User: The target is the bacterial insertion element IS150 protein InsJ-like helix-turn-helix domain-containing protein, possibly just one domain of it.

Target sequence: MDKYIVERRARVRLAWFKKHEEIGNISQVCREFGISRKTFYKWWPHYAKEGLAGLKDRSKRPKSHAKTMPKEIEELILKYYATKLATELAN

Starting nanobody sequence: EVQLVESGGGLVQPGGSLRLSCAASGGISRSYVMGWFRQAPGKEREFVAAIYLSDGPPAYADSVKGRFTISADNSKNTAYLQMNSLKPEDTAVYYCAKLNYVSYSDWGQGTLVTVSS

Backbone model:
Amino acid sequence: MDKYIVERRARVRLAWFKKHEEIGNISQVCREFGISRKTFYKWWPHYAKEGLAGLKDRSKRPKSHAKTMPKEIEELILKYYATKLATELAN
Amino acid sequence: EVQLVESGGGLVQPGGSLRLSCAASGGISRSYVMGWFRQAPGKEREFVAAIYLSDGPPAYADSVKGRFTISADNSKNTAYLQMNSLKPEDTAVYYCAKLNYVSYSDWGQGTLVTVSS
């Protein structure tokens, strides 16, 4: 599928969710954009997971949705586990 | 700009329950999407659940469906993650975040959940 078509379709779908953020009414959004609630709910989980990227037309190719843990947070997790283990050993 | 503060993390035994809270402040009050993500050591951060703070259905990762429930209190700009039937595999730092339609751009500091005997 043409990259321009995929990107344009995703931005059209993004407008549904941007409008819902403004008015807080899914039925009204659906009426204004001429889509069914079924169509809105089809795309909602993909938008909820990864925003605009989730609204692109899918193919059989794999996609990554994960982000790498920040180093500062990884160090905090390691400190917590080290402290917890020391406490358990002392008891 | 929205400031996010998580709370409710801790140590719990397998099969136990915890409730996480994410309070938002500093932004314009309106409907937006708040999500929960988690990251275990050596793993990539993964989506857990999300909800509109107003009217809208929740969304869940398959790995937590039926065990976790996300909810919102619009009057407090707060999202909650009720975690039941916890497993050691749920051990992670849990982050709340606000979606800015393109991507999750505002993140909390994280709250550690440890599920261990």
């Amino acid at each position: 599928m043409d990259k321009y078509i995929v990107e344009r379709r995703a931005r059209v779908r993004l407008a549904w969710f941007k409008k819902h953020e403004e008015i807080g009414n899914i039925s009204q959004v659906c009426r204004e954009f001429g889509i069914s609630r079924k169509t809105f709910y089809k795309w909602w989980p993909h938008y909820a997971k990864e925003g605009l990227a989730g609204l692109k037309d899918r193919s059989k190719r794999p996609k990554s949705h994960a982000k790498t843990m920040p180093k500062e947070i990884e160090e905090l997790i390691l400190k917590y586990y080290a402290t917890k283990l020391a406490t358990e050993l002392a008891n | 700009e929205v400031q996010l503060v998580e709370s409710g993390g801790g140590l719990v035994q397998p099969g136990g329950s915890l409730r996480l809270s994410c309070a938002a402040s500093g932004g314009i009050s309106r409907s937006y999407v708040m999500g929960w993500f988690r990251q275990a050591p050596g793993k990539e951060r993964e989506f857990v659940a999300a909800i509109y703070l107003s009217d809208g259905p929740p969304a869940y990762a398959d790995s937590v469906k039926g065990r976790f429930t996300i909810s919102a209190d619009n009057s407090k700009n707060t999202a909650y993650l009720q975690m039941n039937s916890l497993k050691p595999e749920d051990t992670a730092v849990y982050y709340c975040a606000k979606l800015n339609y393109v991507s999750y751009s505002d993140w909390g500091q994280g709250t550690l959940v440890t599920v261990s005997s």

Model: All structures and binding effects discussed here are computed predictions, not experimental observations.

User: Numbering sequentially along each chain, what does Y101F in the nanobody's CDR3 do?

Model: Tyr101 rests against the target's Leu14 and Lys18, and its backbone hydrogen-bonds to that of target Leu52. Predicted affinity is essentially unchanged, so the starting design remains the current lead. Phenylalanine keeps these contacts and also meets target Glu21, suggesting that the ring matters more than the hydroxyl.

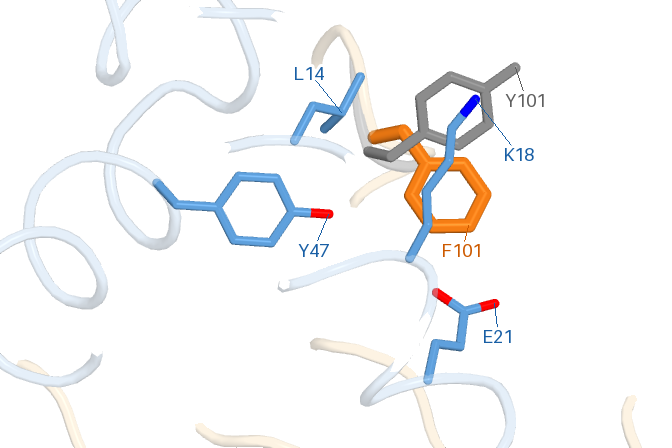
Y101F beside target Leu14, Lys18 and Glu21, with the old side chain gray, the new one orange and target residues blue. Throughout, dashed lines are the polar contacts of just the one model drawn; a bond that most other predictions lack is treated as absent in the text.

User: And the same substitution further along CDR3, Y104F?

Model: Tyr104 lies against target Ala48 and hydrogen-bonds to its backbone. The modelled interaction gets much weaker, and no reliable pose emerges. Since only the hydroxyl is removed, that bond is probably an important anchor.

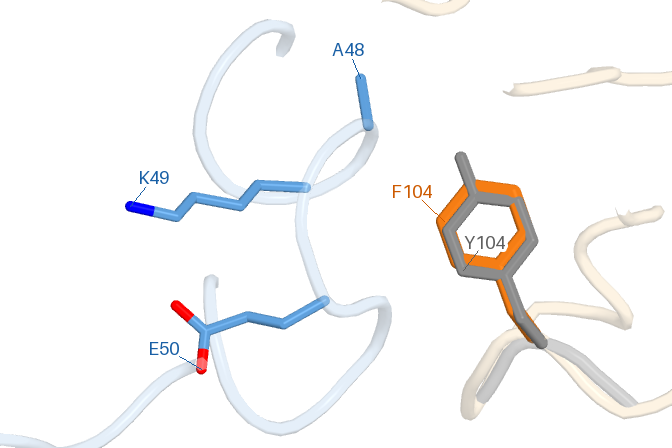
Y104F laid onto the earlier pose, near target Ala48, Lys49 and Glu50.

User: What about S54D in CDR2?

Model: Ser54 only grazes target Gly24. The variant underperforms in silico. Aspartate brushes target His20 as well as Gly24, but its charge finds no firm partner, so it may cost more to strip of water than it returns.

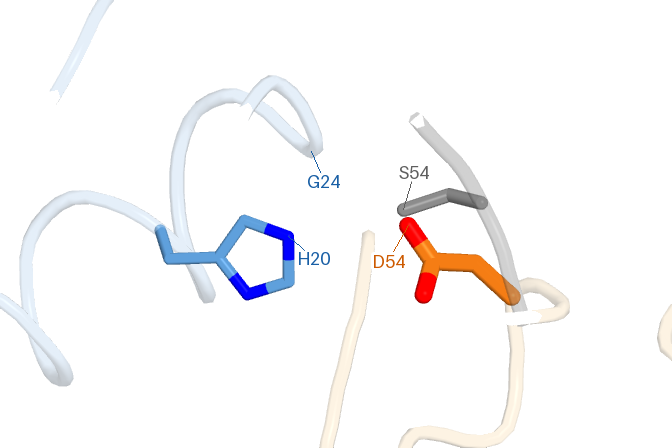
S54D near target His20 and Gly24.

User: How do S31D and Y52M fare together?

Model: Ser31 in CDR1 skims the target's His20, Glu21 and Gly24, while Tyr52 in CDR2 sits against its His20 and Trp44. Predicted affinity decreases. Met52 keeps those partners and adds target Phe17 and Phe40, and Asp31 presses on Glu21. Repulsion between the two acids or loss of the aromatic ring could be responsible, but the pair doesn't separate them.

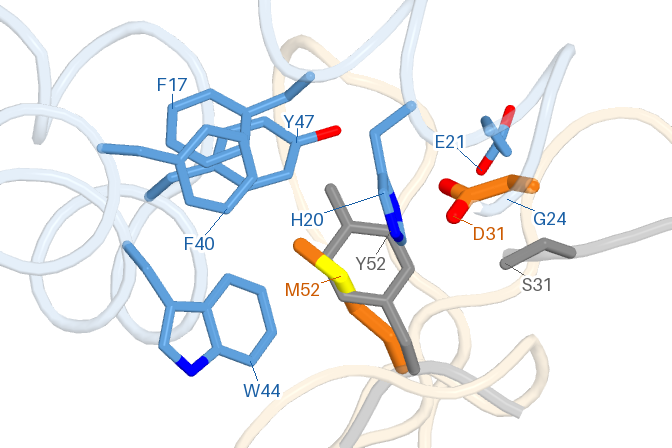
S31D and Y52M among target Phe17, His20, Glu21, Phe40 and Trp44.

User: What if S31A is paired with S54L?

Model: Both serines make only glancing contact, Ser31 around target His20, Glu21 and Gly24, and Ser54 at Gly24. This variant is inferior by the score. Ala31 settles against Glu21, while Leu54 still hardly reaches Gly24. Nonpolar groups may gain little at this polar edge, though either change could explain the drop.

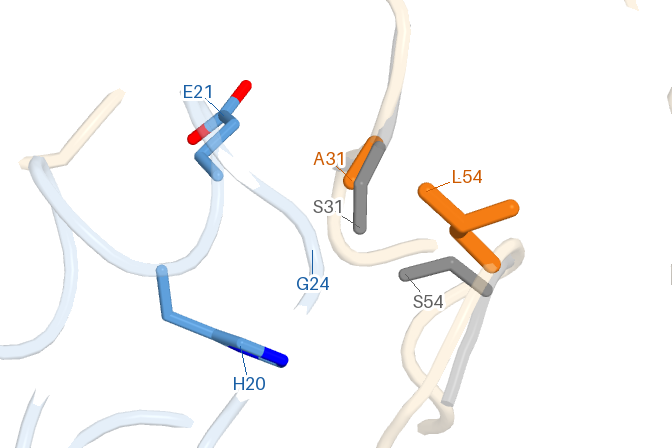
S31A and S54L near target His20, Glu21 and Gly24.

User: What happens with A59R?

Model: Ala59 in CDR2 tucks against target Trp44. Predicted affinity decreases sharply, and the complex cannot be placed with confidence. A long, charged arginine probably doesn't fit where a methyl group met the tryptophan.

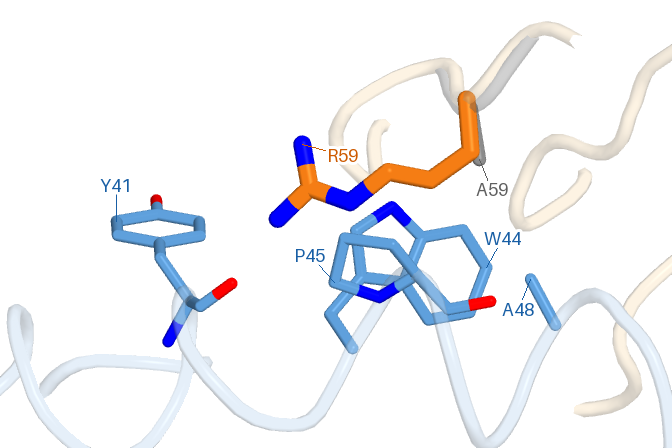
A59R laid onto the earlier pose, near target Tyr41, Trp44, Pro45 and Ala48.

User: And S31N?

Model: Ser31 has just its light contact with target His20, Glu21 and Gly24. The modelled interaction gets stronger, and this variant becomes the current lead. Asn31 lies against Glu21 and hydrogen-bonds to the backbone of His20. Its amide reaches further than serine's hydroxyl, can form a side-chain bond that alanine cannot, and avoids aspartate's negative charge, which plausibly explains the gain.

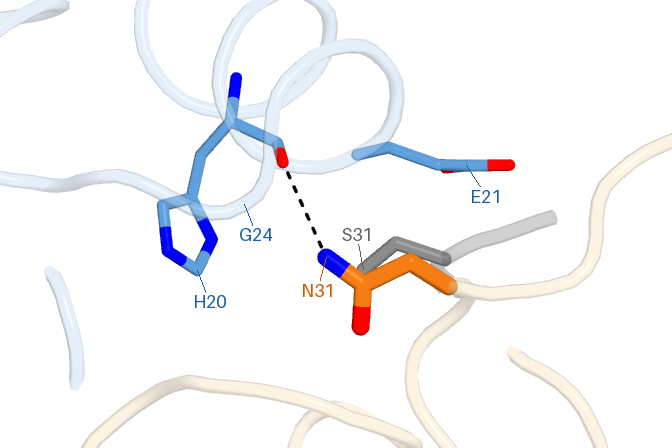
S31N near target His20, Glu21 and Gly24, with the old binder laid onto the new pose.

User: With Asn31 in place, what do D55L and P57L do in CDR2?

Model: Asp55 hydrogen-bonds through its backbone to target His20. Pro57 nestles against target Ile26, Tyr41 and Trp44, with a backbone hydrogen bond to Trp44. The variant underperforms badly in silico. Leu55 merely leans on His20, Leu57 loses Ile26 and the bond to Trp44, and the binder's Asn31 switches its bond to the backbone of target Glu21. The lost bonds suggest a disturbed loop, without singling out either change.

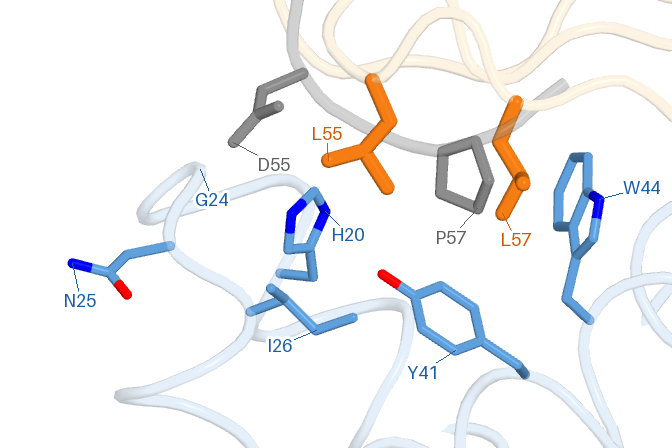
D55L and P57L near target His20, Ile26, Tyr41 and Trp44.

User: How does Y101F behave in the current lead?

Model: Here Tyr101 also touches and hydrogen-bonds to target Glu21, alongside its contacts with Leu14, Lys18 and Leu52. Predicted affinity holds about level, and the current lead stays. Phenylalanine keeps everything except the bond to Glu21, so that bond appears to be worth little.

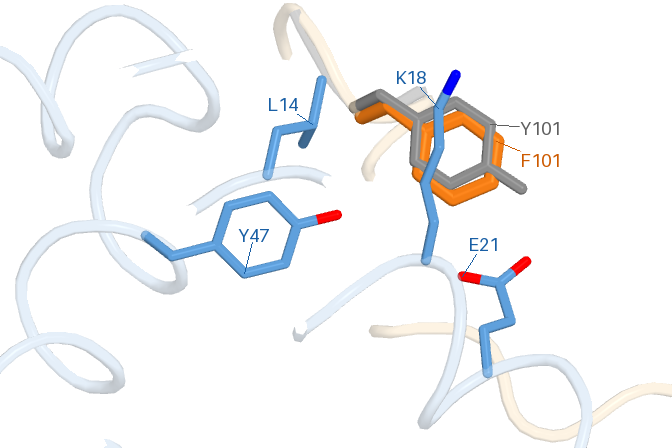
Y101F beside target Leu14, Lys18 and Glu21.

User: And V33T together with Y101F?

Model: Val33 in CDR1 contacts target Trp44, and Tyr101 spans target Leu14, Lys18 and Glu21. The modelled interaction gets weaker. Thr33 still meets Trp44, and Phe101 again gives up the bond to Glu21. Nearby bonds rearrange, with the binder's Tyr52 losing one to the backbone of target Phe17. Because Y101F alone was neutral, the likelier cause is threonine's hydroxyl in a spot suited to a nonpolar group.

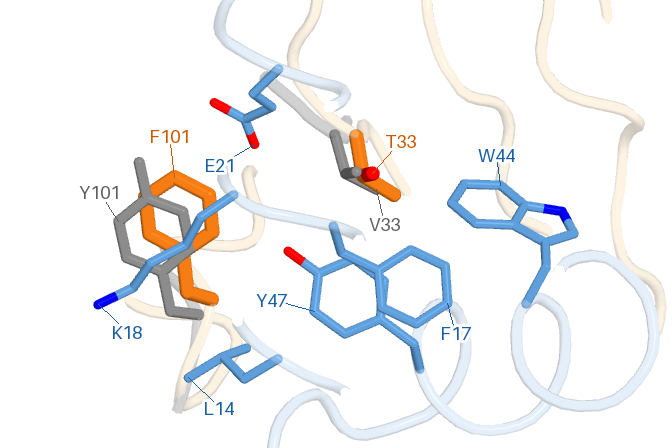
V33T and Y101F near target Leu14, Lys18, Glu21 and Trp44.

User: What about N31D with Y52F?

Model: Asn31 bonds to the backbone of target His20 and touches Glu21. Tyr52 bonds to the backbone of target Phe17 and sits against His20, Glu21 and Trp44. The variant is far inferior by the score. Both bonds vanish, Phe52 retains only His20 and Trp44, and Asp31 lies against the like-charged Glu21. Each change removes a hydrogen-bond donor, so both may contribute.

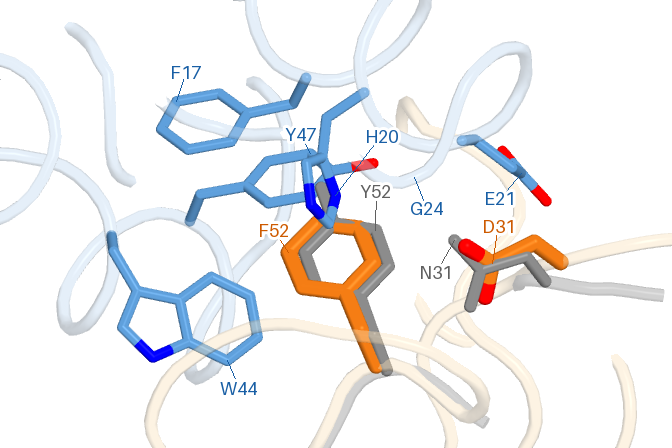
N31D and Y52F near target Phe17, His20, Glu21 and Trp44, with the old binder laid onto the new pose.

User: What does P57L do alone?

Model: Pro57 fits against target Ile26, Tyr41 and Trp44, and its backbone bonds to Trp44. Predicted affinity decreases steeply, with no dependable pose. Proline's rigid ring may help shape CDR2 in this sequence, and D55L is evidently not needed to explain the earlier pair's drop.

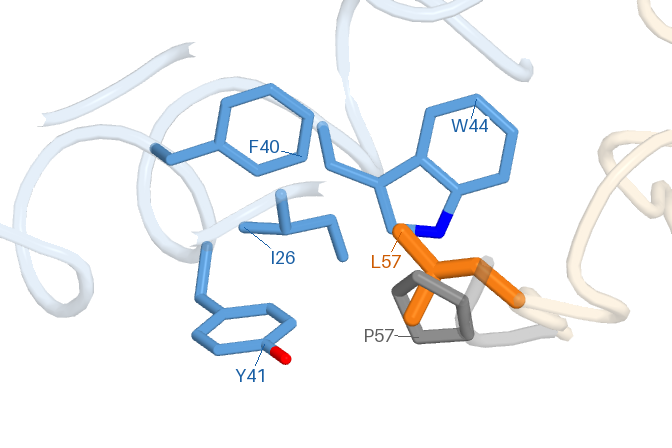
P57L laid onto the earlier pose, near target Ile26, Phe40, Tyr41 and Trp44.

User: And L53M with P57L?

Model: Leu53 in CDR2 has no stable contact with the target, while Pro57 meets its Ile26, Tyr41 and Trp44. This variant outperforms the current lead in silico and replaces it. Met53 makes no lasting contact either, Leu57 lies against Tyr41 and Trp44, and the binder's Asp55 now bonds to target His20 through its side chain instead of its backbone. The contacts don't explain the reversal. Methionine may help the loop accommodate Leu57, but L53M is untested alone.

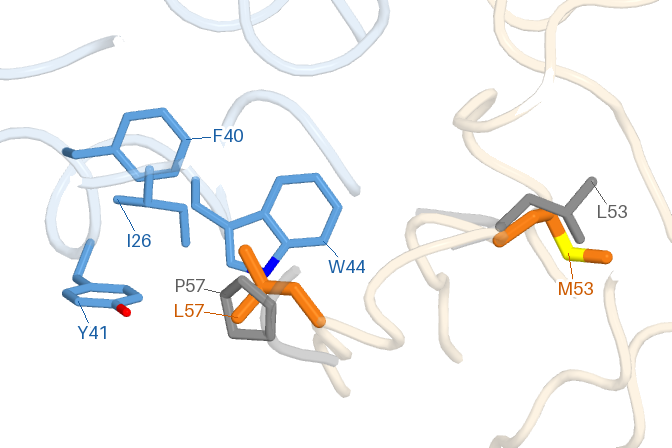
The L53M and P57L variant near target Ile26, Phe40, Tyr41 and Trp44.

User: Carrying Asn31, Met53 and Leu57 forward, what about V33F with Y101W?

Model: Val33 touches target Trp44, and Tyr101 engages target Leu14, Lys18, Glu21 and Leu52. The modelled interaction gets far weaker, and the pose becomes uncertain. Both replacements are bulkier, so crowding at either site is plausible.

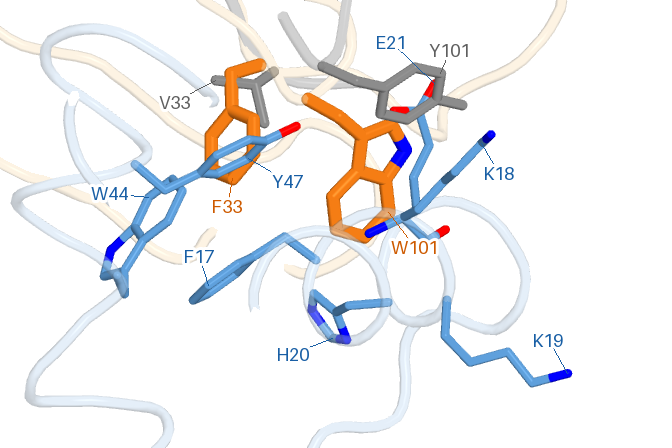
V33F and Y101W laid onto the earlier pose, near target Phe17, Lys18, Glu21 and Trp44.

User: How about D55L with A59I?

Model: Asp55 hydrogen-bonds to target His20, and Ala59 rests on target Trp44. Predicted affinity decreases greatly. The nanobody shifts, with Leu55 against target His20 and Ile26, Ile59 on target Pro45 instead of Trp44, and framework Phe47 parted from target Ala48. Like arginine, isoleucine may be too large at position 59, though losing aspartate's bond could also matter.

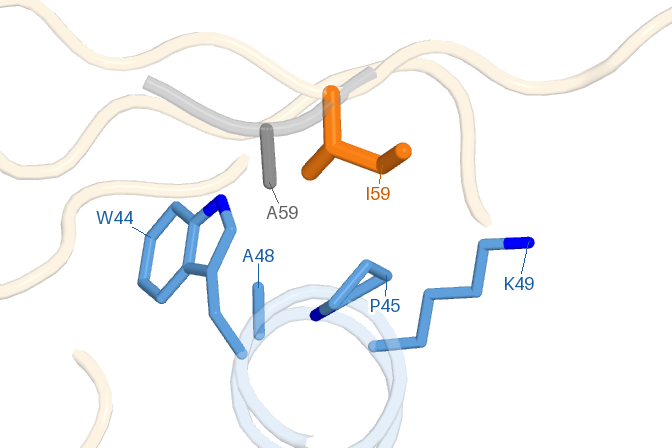
A59I near target Trp44, Pro45, Ala48 and Lys49.

User: What happens with Y101P?

Model: Tyr101 lays its ring along target Leu14, Lys18 and Glu21, bonds to Glu21, and pairs backbone to backbone with target Leu52. The variant is much inferior by the score and has no trustworthy pose. Proline lacks both the aromatic ring and a backbone NH, so it probably disrupts the packing and the pairing together.

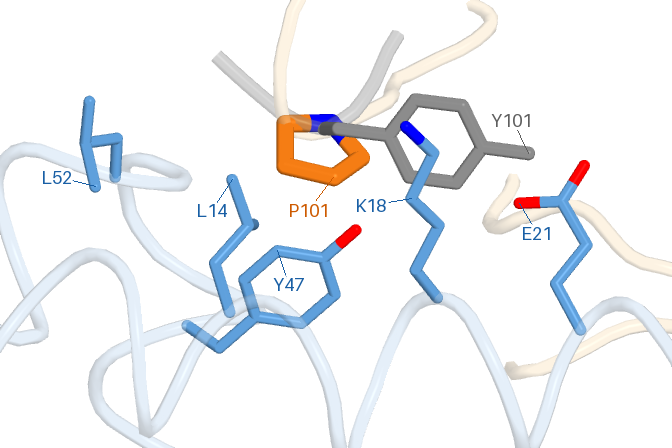
Y101P laid onto the earlier pose, near target Leu14, Lys18, Glu21 and Leu52.

User: And L99Y with Y101N?

Model: Leu99 in CDR3 contacts target Tyr47 and Gly51, while Tyr101 covers target Leu14, Lys18 and Glu21 and bonds to Glu21 and Leu52. In silico, the variant underperforms by a wide margin. Tyr99 keeps leucine's partners, but Asn101 trades all of tyrosine's contacts for a hydrogen bond to Lys18. That loss is the likelier cause, although L99Y isn't separately cleared.

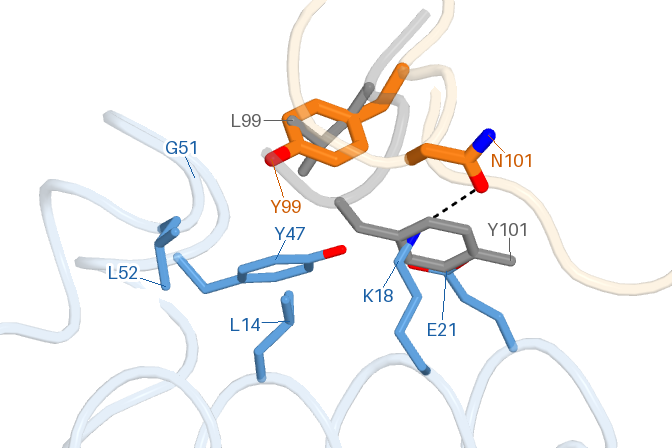
L99Y and Y101N near target Leu14, Lys18, Tyr47, Gly51 and Leu52.

User: What do S29T and L57I do?

Model: Ser29 in CDR1 touches and hydrogen-bonds to target Glu21, and Leu57 lies against target Tyr41 and Trp44. The modelled interaction is about as strong as before, so the current lead stays. Thr29 loses steady contact, while Ile57 keeps Trp44 and swaps Tyr41 for target Ile26. Both positions seem to tolerate similar residues, unless opposing effects cancel.

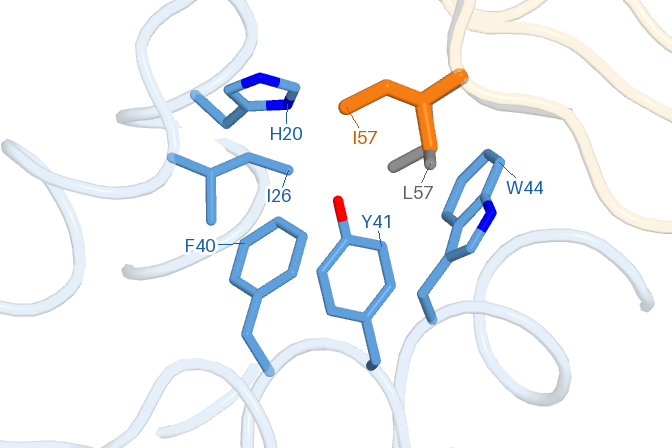
L57I near target Ile26, Tyr41 and Trp44.

User: Which design comes out best overall?

Model: The one carrying S31N, L53M and P57L. Its predicted affinity is far higher than the starting design's, and its interface is modelled with confidence.

Final sequence: EVQLVESGGGLVQPGGSLRLSCAASGGISRNYVMGWFRQAPGKEREFVAAIYMSDGLPAYADSVKGRFTISADNSKNTAYLQMNSLKPEDTAVYYCAKLNYVSYSDWGQGTLVTVSS

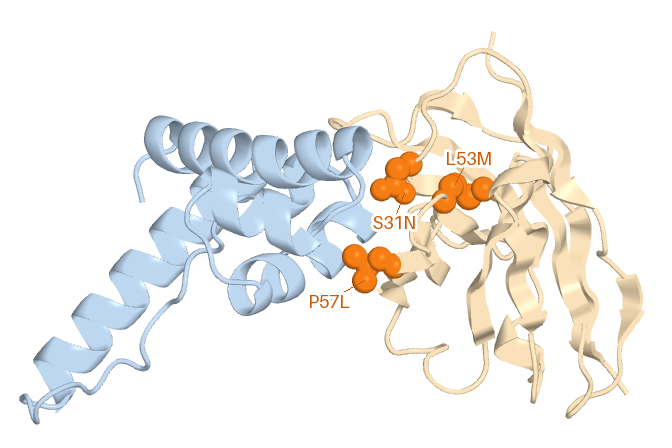
The whole final complex, with the target pale blue, the binder pale orange and the side chains that differ from the start as orange spheres.

User: What does this target want from a binder?

Model: The predictions favor compact nonpolar residues against target Trp44, with valine at binder position 33 and alanine at 59. Leucine at 57 suits this patch when accompanied by Met53, and isoleucine appears comparable.

They also favor hydrogen bonds to the target's backbone, from the binder's Asn31 to His20, Tyr104 to Ala48 and probably Tyr52 to Phe17. Binder Asp55 supplies a further bond to His20, though its value is not isolated. Position 101 prefers tyrosine or phenylalanine over target Leu14 and Lys18, with the backbones of binder residues 101 and 102 free to pair with target Leu52. Binder Phe47 and Leu99 complete the packing along target residues 47 to 51.

The clearest things to avoid are removing the Tyr104 hydroxyl, arginine at 59, proline at 101, aspartate at 54 and P57L without L53M. Paired changes also argue, less directly, against an acid at 31 beside target Glu21, a polar or bulky residue at 33, and giving up Tyr52.